The target, a HicB family antitoxin of a type II toxin-antitoxin system from a Spirochaetota bacterium: MKTFSTKDILEYKGFKGTIEWSDEDHCFFGRVLNVKGSVSCEGSTLEELEKDFREAVDDYISCREELEIESKTI

The starting design, an 84-residue minibinder: QHALPSFSARGFVRRLRARDPAVSRMIDEILRRARNNIEELLERLAALRRYMRENFPDLSPDEIDMVLFYLRRAWRRRVRAAQQ

Predicted complex (target, then binder):
């Protein structure tokens, strides 16, 4: 079982993410830092949160590229 | 179960669907059209963004962005599953 310390920050491909707990939804969630917009991730366990964080970063990169193409045509 | 100081995107989307059947239908169309191309996805996301801006003045641009990004991720998972 992992125990998080004061330095627990998600990190993947140069992006960092927070680790928080939601009483309302009974899950961990996090926010990707230093990005445009609001990018979040969640998981029922910390392991699931970390996996979802990596997926969210990958999807953000893909989405940003697609939005940049569309923006140029406008 | 009272204040919304902390929320997950999944929970937030669930609550939005409960507030407005039109939002729920638009989300269903996005997610159930797994074989649609990326251009059609973007058009449907833009339509949902416009609807939320017009009908949910209480939502911030960041909250709207969070919903749309969540739905794009959900759509991509369905496309990947259909290809397997």
């Amino acid at each position: 079982m992992k125990t998080f310390s004061t330095k627990d920050i998600l990190e993947y491909k140069g992006f960092k993410g927070t680790i928080e707990w939601s009483d309302e939804d009974h899950c961990f969630f996090g926010r990707v830092l230093n990005v445009k917009g609001s990018v979040s991730c969640e998981g029922s366990t910390l392991e699931e949160l970390e996996k979802d964080f990596r997926e969210a970063v990958d999807d953000y990169i893909s989405c940003r590229e697609e939005l940049e193409i569309e923006s140029k045509t406008i | 179960q009272h204040a919304l100081p902390s929320f997950s995107a999944r929970g937030f989307v669930r609550r939005l669907r409960a507030r407005d059947p039109a939002v729920s239908r638009m989300i269903d169309e996005i997610l159930r059209r797994a074989r649609n191309n990326i251009e059609e996805l973007l058009e449907r996301l833009a339509a949902l963004r416009r609807y939320m801006r017009e009908n949910f003045p209480d939502l911030s641009p960041d909250e709207i962005d969070m919903v749309l990004f969540y739905l794009r991720r959900a759509w991509r998972r369905r496309v990947r599953a259909a290809q397997q």

The site includes target strands carrying F29, R31, V39, S40 and E42, and a loop with acidic E24 and D25. A helical stretch of the target adds A56, Y60, C63 and L67 among acidic D52, E55, D59, E66 and E70.

Every structure and binding effect here is computed rather than measured. Each round edits the template, meaning the best design so far, and edited positions always belong to the binder.

## Round 1: R15→H

Problem: Binder R15, in helix 1, forms salt bridges with target E24 and D25. Is the R15→H variant predicted to be the better binder here?

Solution: No, it is predicted comparable, and the template stays. Histidine makes no lasting contact, but binder S8 now rests on target F29, and binder R10 reaches target D25 and E42. These gains may offset the lost bridges.

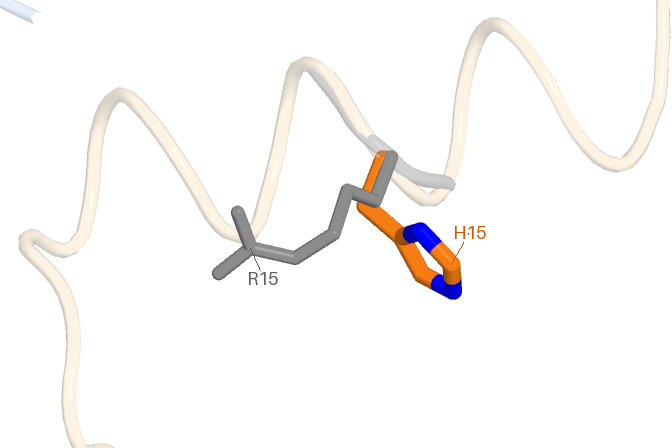
R15→H, with the old binder laid onto the new pose, the old side chain gray and the new orange; target residues, blue elsewhere, are too distant to draw. Dashes in these pictures mark polar contacts in a single prediction; the text goes by what most predictions agree on, which may be fewer bonds.

## Round 2: S6→N and R10→L

Problem: Binder loop residue S6 lies against target F29, and R10 in helix 1 makes a backbone hydrogen bond to target E42. Judge the S6→N, R10→L variant: does predicted binding drop?

Solution: No, it holds steady, and neither edit is kept. Both contacts survive, and N6 adds a backbone hydrogen bond to target S22. Leucine is probably tolerated because a backbone bond needs no particular side chain.

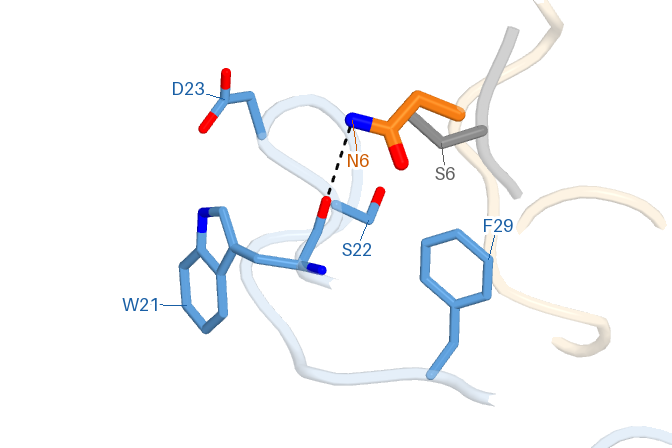
S6→N with target W21, S22, D23 and F29.

## Round 3: R10→T and F69→L

Problem: Binder R10 bonds through its backbone to target E42, while F69 in helix 4 packs against target V39, D59, Y60 and C63. What verdict would you give R10→T with F69→L?

Solution: Neutral; predicted binding is flat, and the template is unchanged. L69 keeps only target V39, while T10 retains the backbone bond and adds another hydrogen bond to target E42. Gain and loss may cancel, but neither edit is tested alone.

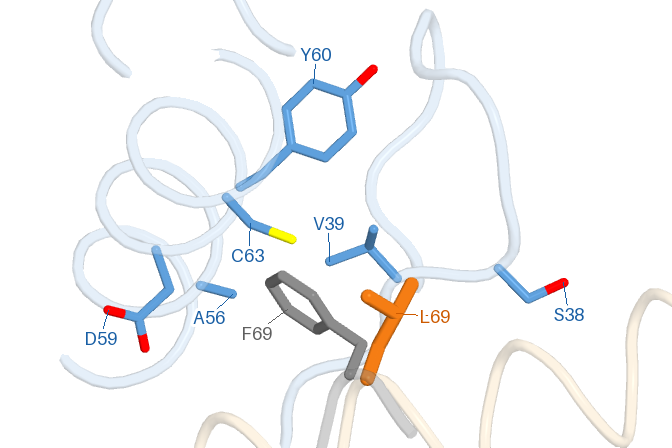
F69→L with target V39, D59, Y60 and C63.

## Round 4: S8→Q

Problem: Binder S8, in the loop before helix 1, hydrogen-bonds to target D25. True or false: S8→Q makes the design a weaker predicted binder.

Solution: True, it is predicted weaker, and the edit is dropped. The variant cannot be placed reliably on the target, so its contacts are uncertain. Glutamine may simply be too long for this spot.

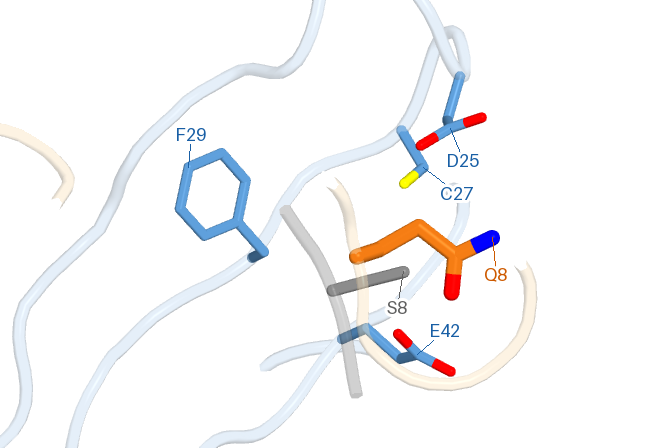
S8→Q with target D25, C27, F29 and E42.

## Round 5: F7→T

Problem: Binder loop residue F7 only grazes target F29 and R31. Determine whether the F7→T variant retains, exceeds or falls short of the template's predicted binding.

Solution: It exceeds it by a wide margin, and T7 enters the template. Threonine hydrogen-bonds to target D25. A small hydroxyl group likely serves this acidic loop better than a bulky ring with little to rest on.

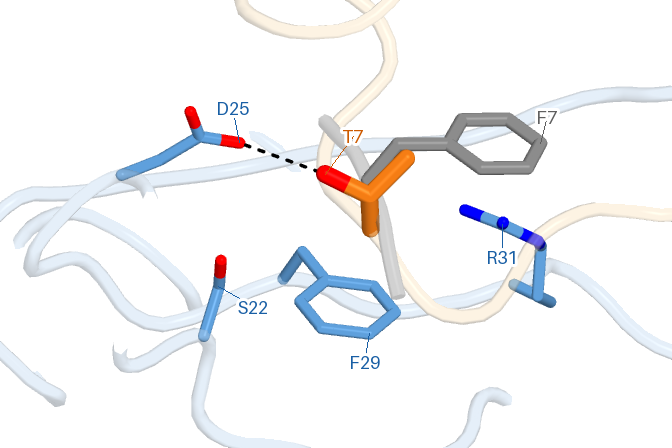
F7→T with target S22, D25, F29 and R31.

## Round 6: A9→N

Problem: Binder A9, at the start of helix 1, makes a backbone hydrogen bond to target E42. Is the A9→N variant predicted to be the better binder?

Solution: No, it is predicted far worse, so alanine stays. N9 bonds to target S40 instead. Binder F69 also loses target D59, and binder R80 its salt bridge to target E55, suggesting that the larger side chain disturbs how the binder sits.

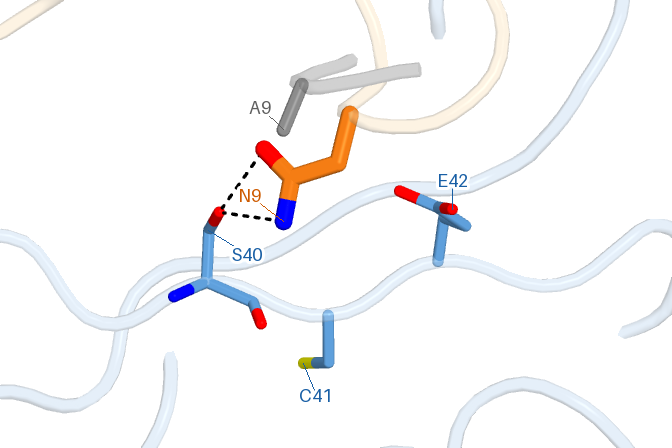
A9→N with target S40, C41 and E42.

## Round 7: R15→Q

Problem: In helix 1, binder R15 lies against target E24 and pairs with the charges of E24 and D25. Judge the R15→Q variant: does predicted binding drop?

Solution: Yes, it drops, and arginine stays. Q15 hardly reaches target E24. Binder R14 picks up that acid, but binder T7, R10 and R80 lose bonds to target D25, E42 and E55, respectively. Histidine is tolerated in the starting design, so the cost of losing arginine probably depends on its replacement and how the neighbours adjust.

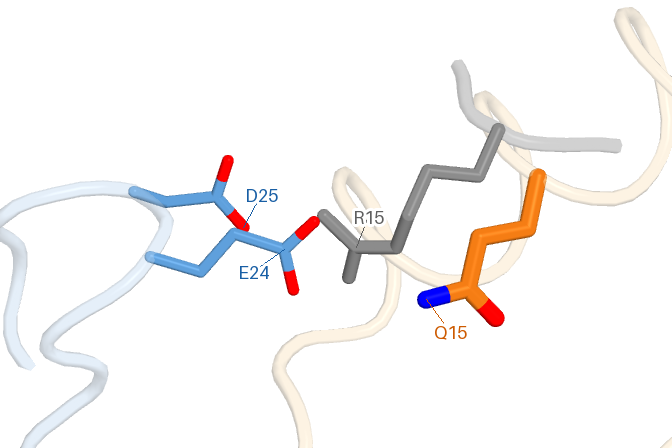
R15→Q with target E24 and D25.

## Round 8: R77→L

Problem: Binder R77, in helix 4, forms a salt bridge with target E55. What verdict would you give R77→L for binding the target?

Solution: Unfavourable; predicted binding goes down, and the edit is discarded. Leucine finds no stable partner, binder R80 also loses target E55, and binder F69 leaves target D59. Positive charge here likely helps hold helix 4 against the acidic surface.

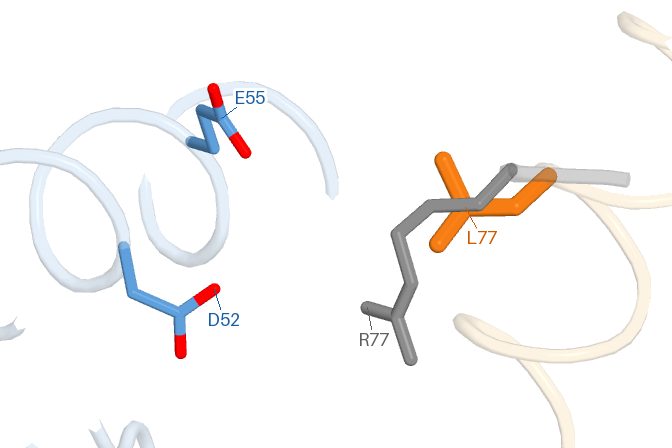
R77→L with target D52 and E55.

## Round 9: A9→P and M66→L

Problem: Binder A9 in helix 1 bonds through its backbone to target E42, and M66 in helix 4 brushes target R31, S38 and S40. True or false: A9→P with M66→L weakens predicted binding.

Solution: True, it becomes weaker, and neither edit is kept. P9 packs against target S40, C41 and E42 without the hydrogen bond, while L66 remains marginal. Proline has no backbone NH to donate, a plausible cause, although the two edits are not separated.

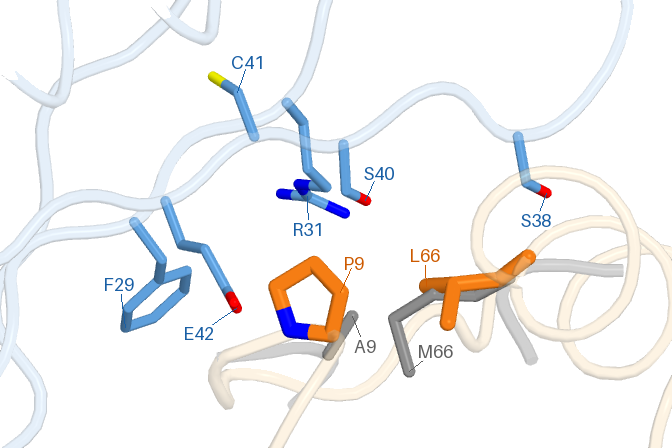
A9→P and M66→L with target S38, S40, C41 and E42.

## Round 10: R72→Y

Problem: Binder R72, in helix 4, rests on target C63. Determine whether the R72→Y variant retains, exceeds or falls short of the template's predicted binding.

Solution: It exceeds it, and Y72 joins T7 in the template. Tyrosine covers target D59 and C63 and hydrogen-bonds to target E66 and the C63 backbone. Binder L42 also meets target L67. A ring tipped with a hydroxyl seems to suit this partly nonpolar, partly acidic patch.

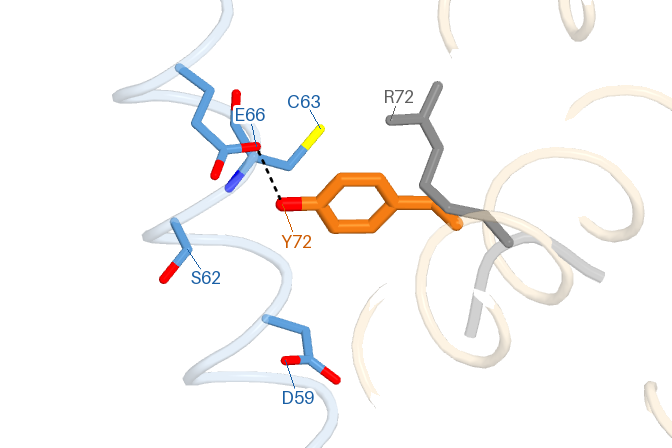
R72→Y with target D59, S62, C63 and E66.

## Round 11: R10→F

Problem: Binder R10, in helix 1, now lies against target E42 as well as bonding to it through the backbone. Is the R10→F variant predicted to be the better binder?

Solution: No, it is predicted comparable, so R10 remains. Phenylalanine only skims target E42, and binder Y72 loses its bond to the target C63 backbone. The contacts do not explain why these losses cost so little.

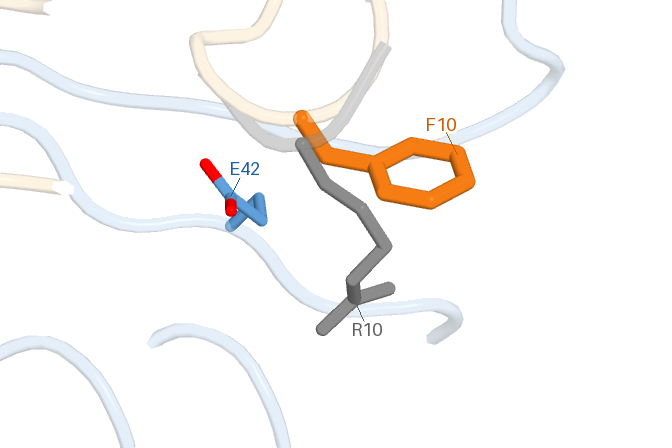
R10→F with target E42.

## Round 12: F69→S

Problem: Binder F69, in helix 4, sits among target V39, D59, Y60 and C63. Judge the F69→S variant: does predicted binding drop?

Solution: Yes, it drops sharply, and F69 stays. Serine scarcely reaches target S38 and V39, and binder L4, R10 and Y72 lose contacts too. Since leucine is tolerated alongside R10→T, the likely need is hydrophobic bulk, not necessarily a ring.

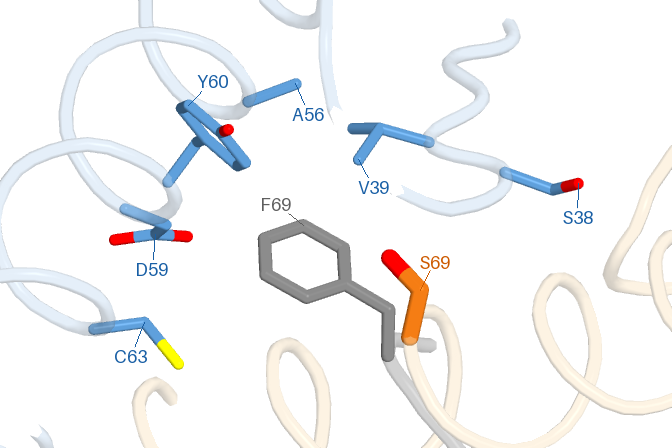
F69→S with target S38, V39, D59, Y60 and C63.

## Round 13: L4→V and A34→S

Problem: Binder loop residue L4 leans on target R31 and S38, while A34, in another binder loop, has no regular target partner. What verdict would you give L4→V with A34→S?

Solution: Neutral; predicted binding is flat, and the template stays. Neither new residue holds a target contact, and binder P5 loses its backbone bond to target R31. Binder D65 settles against target S38, which may partly compensate.

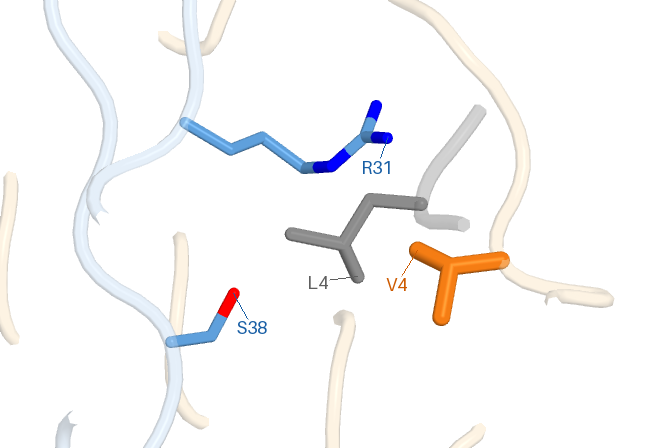
L4→V with target R31 and S38.

## Round 14: E39→Q

Problem: Binder E39, in helix 3, touches target E70, bringing like charges together. True or false: E39→Q makes the design a weaker predicted binder.

Solution: False; predicted binding barely shifts, and E39 remains. Glutamine removes the charge clash but hardly touches target E70, so reduced repulsion may be balanced by lost packing.

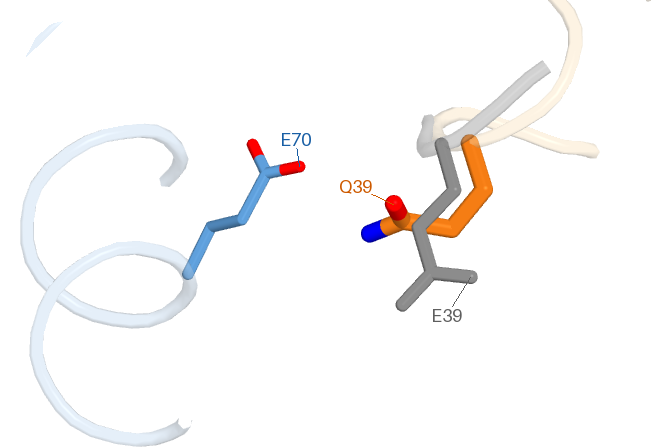
E39→Q with target E70.

## Round 15: A22→V

Problem: Binder A22, in helix 2, makes no persistent contact with the target. Determine whether the A22→V variant retains, exceeds or falls short of the template's predicted binding.

Solution: It retains it, and the edit is not carried forward. Valine also stays clear of the target, which probably explains the result, although binder R76 stops packing against target D59.

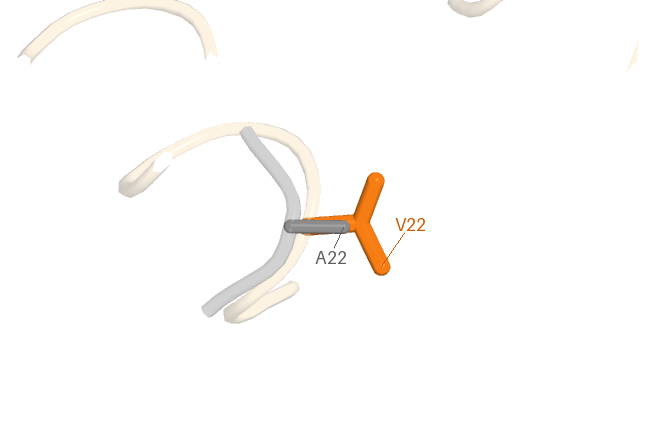
A22→V, with no target residue near enough to draw.

## Round 16: S6→P and I38→F

Problem: Binder loop residue S6 now only brushes target S22 and F29, while I38 in helix 3 rests on target E66. Is the S6→P, I38→F variant predicted to be the better binder?

Solution: Yes, it is predicted better, and both edits enter the template. P6 keeps the same light contacts, F38 spreads across target E66, L67 and E70, and binder Y72 gains a bond to the target D59 backbone. Broader packing or a stiffer loop could contribute, and neither edit can be credited alone.

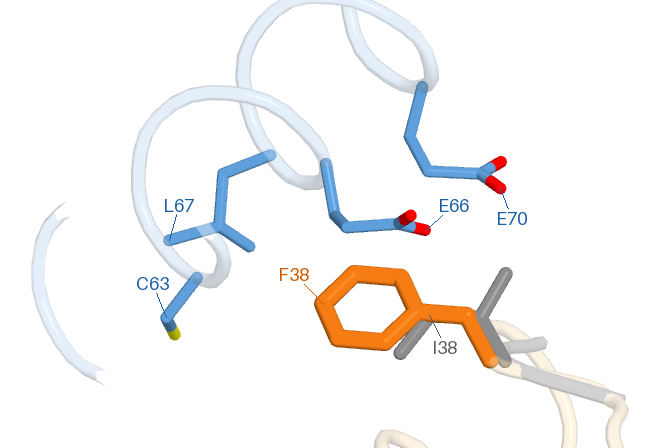
I38→F with target C63, E66, L67 and E70.

## Round 17: S8→D

Problem: Binder loop residue S8 hydrogen-bonds to target D25 through both backbone and side chain, and touches target E42. Judge the S8→D variant: does predicted binding drop?

Solution: Yes, it drops steeply, and serine stays. Aspartate puts a negative charge beside target D25, and the pose shifts. Binder L4 and P5 lose target R31, and binder T7 loses target D25. Repulsion is the likely trigger, though neutral glutamine also fares poorly, suggesting that serine's size and hydroxyl matter too.

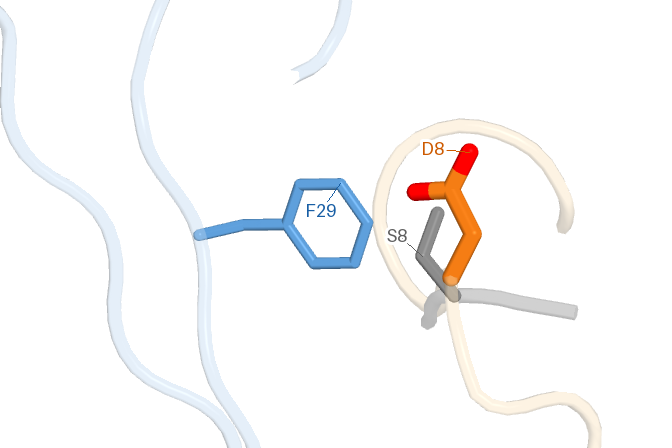
S8→D with target F29, the old binder laid onto the new pose.

## Round 18: F38→Q and Y72→F

Problem: Binder F38 in helix 3 covers target E66, L67 and E70. Binder Y72 in helix 4 packs against target D59 and C63 and bonds to their backbones. What verdict would you give F38→Q with Y72→F?

Solution: Strongly unfavourable; predicted binding goes far down, and both edits are dropped. Q38 just grazes target E66, while F72, lacking the hydroxyl, keeps only its packing against target C63. Lost packing and lost hydrogen bonds may both matter, in unknown shares.

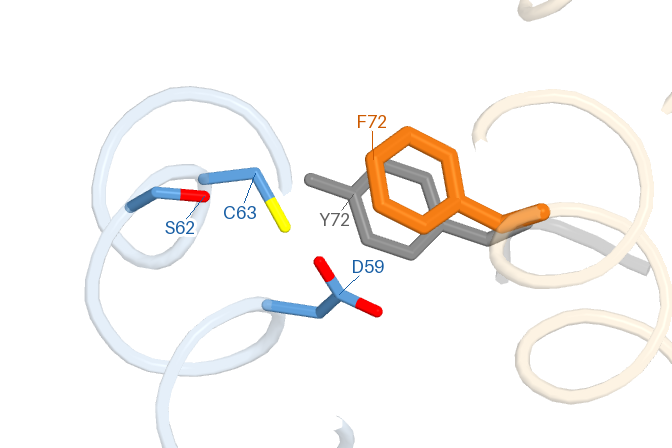
Y72→F with target D59, S62 and C63.

## What this target wants

The best design carries S6→P, F7→T, I38→F and R72→Y. It is predicted to bind far better than the start, with a confidently modelled interface.

Its sequence: QHALPPTSARGFVRRLRARDPAVSRMIDEILRRARNNFEELLERLAALRRYMRENFPDLSPDEIDMVLFYLYRAWRRRVRAAQQ

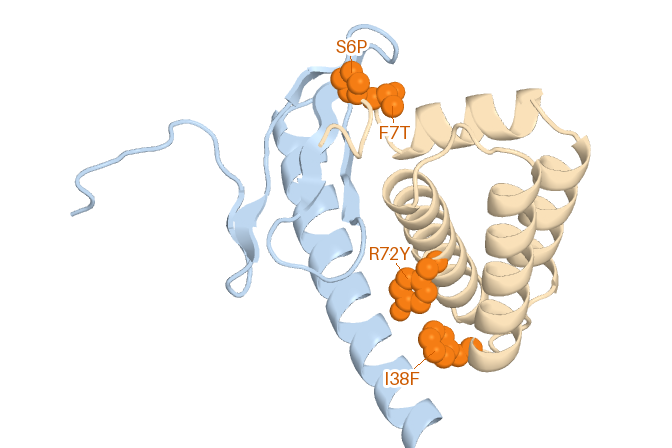
The final complex, with the target pale blue, the binder pale orange and the side chains that differ from the start as orange spheres.

Near target D25, the predictions favour small hydroxyl side chains at binder positions 7 and 8, and disfavour an acid or a longer amide at 8. Alanine is preferred at binder position 9, where the backbone bonds to target E42; the asparagine and proline variants both lose that bond.

Along the target's helical stretch, they favour hydrophobic bulk at binder position 69, where serine is very costly, and tyrosine at 72 for packing and hydrogen bonding. Phenylalanine at binder position 38 also looks useful, though that evidence comes only from paired edits.

Around these anchors, they favour keeping binder R15 opposite target E24 and D25, and binder R77 near the acidic stretch of target D52, E55 and D59, where binder R73, R76 and R80 make the final salt bridges. Binder positions 4, 10, 22, 34 and 39 accept the edits tried with little change in predicted binding.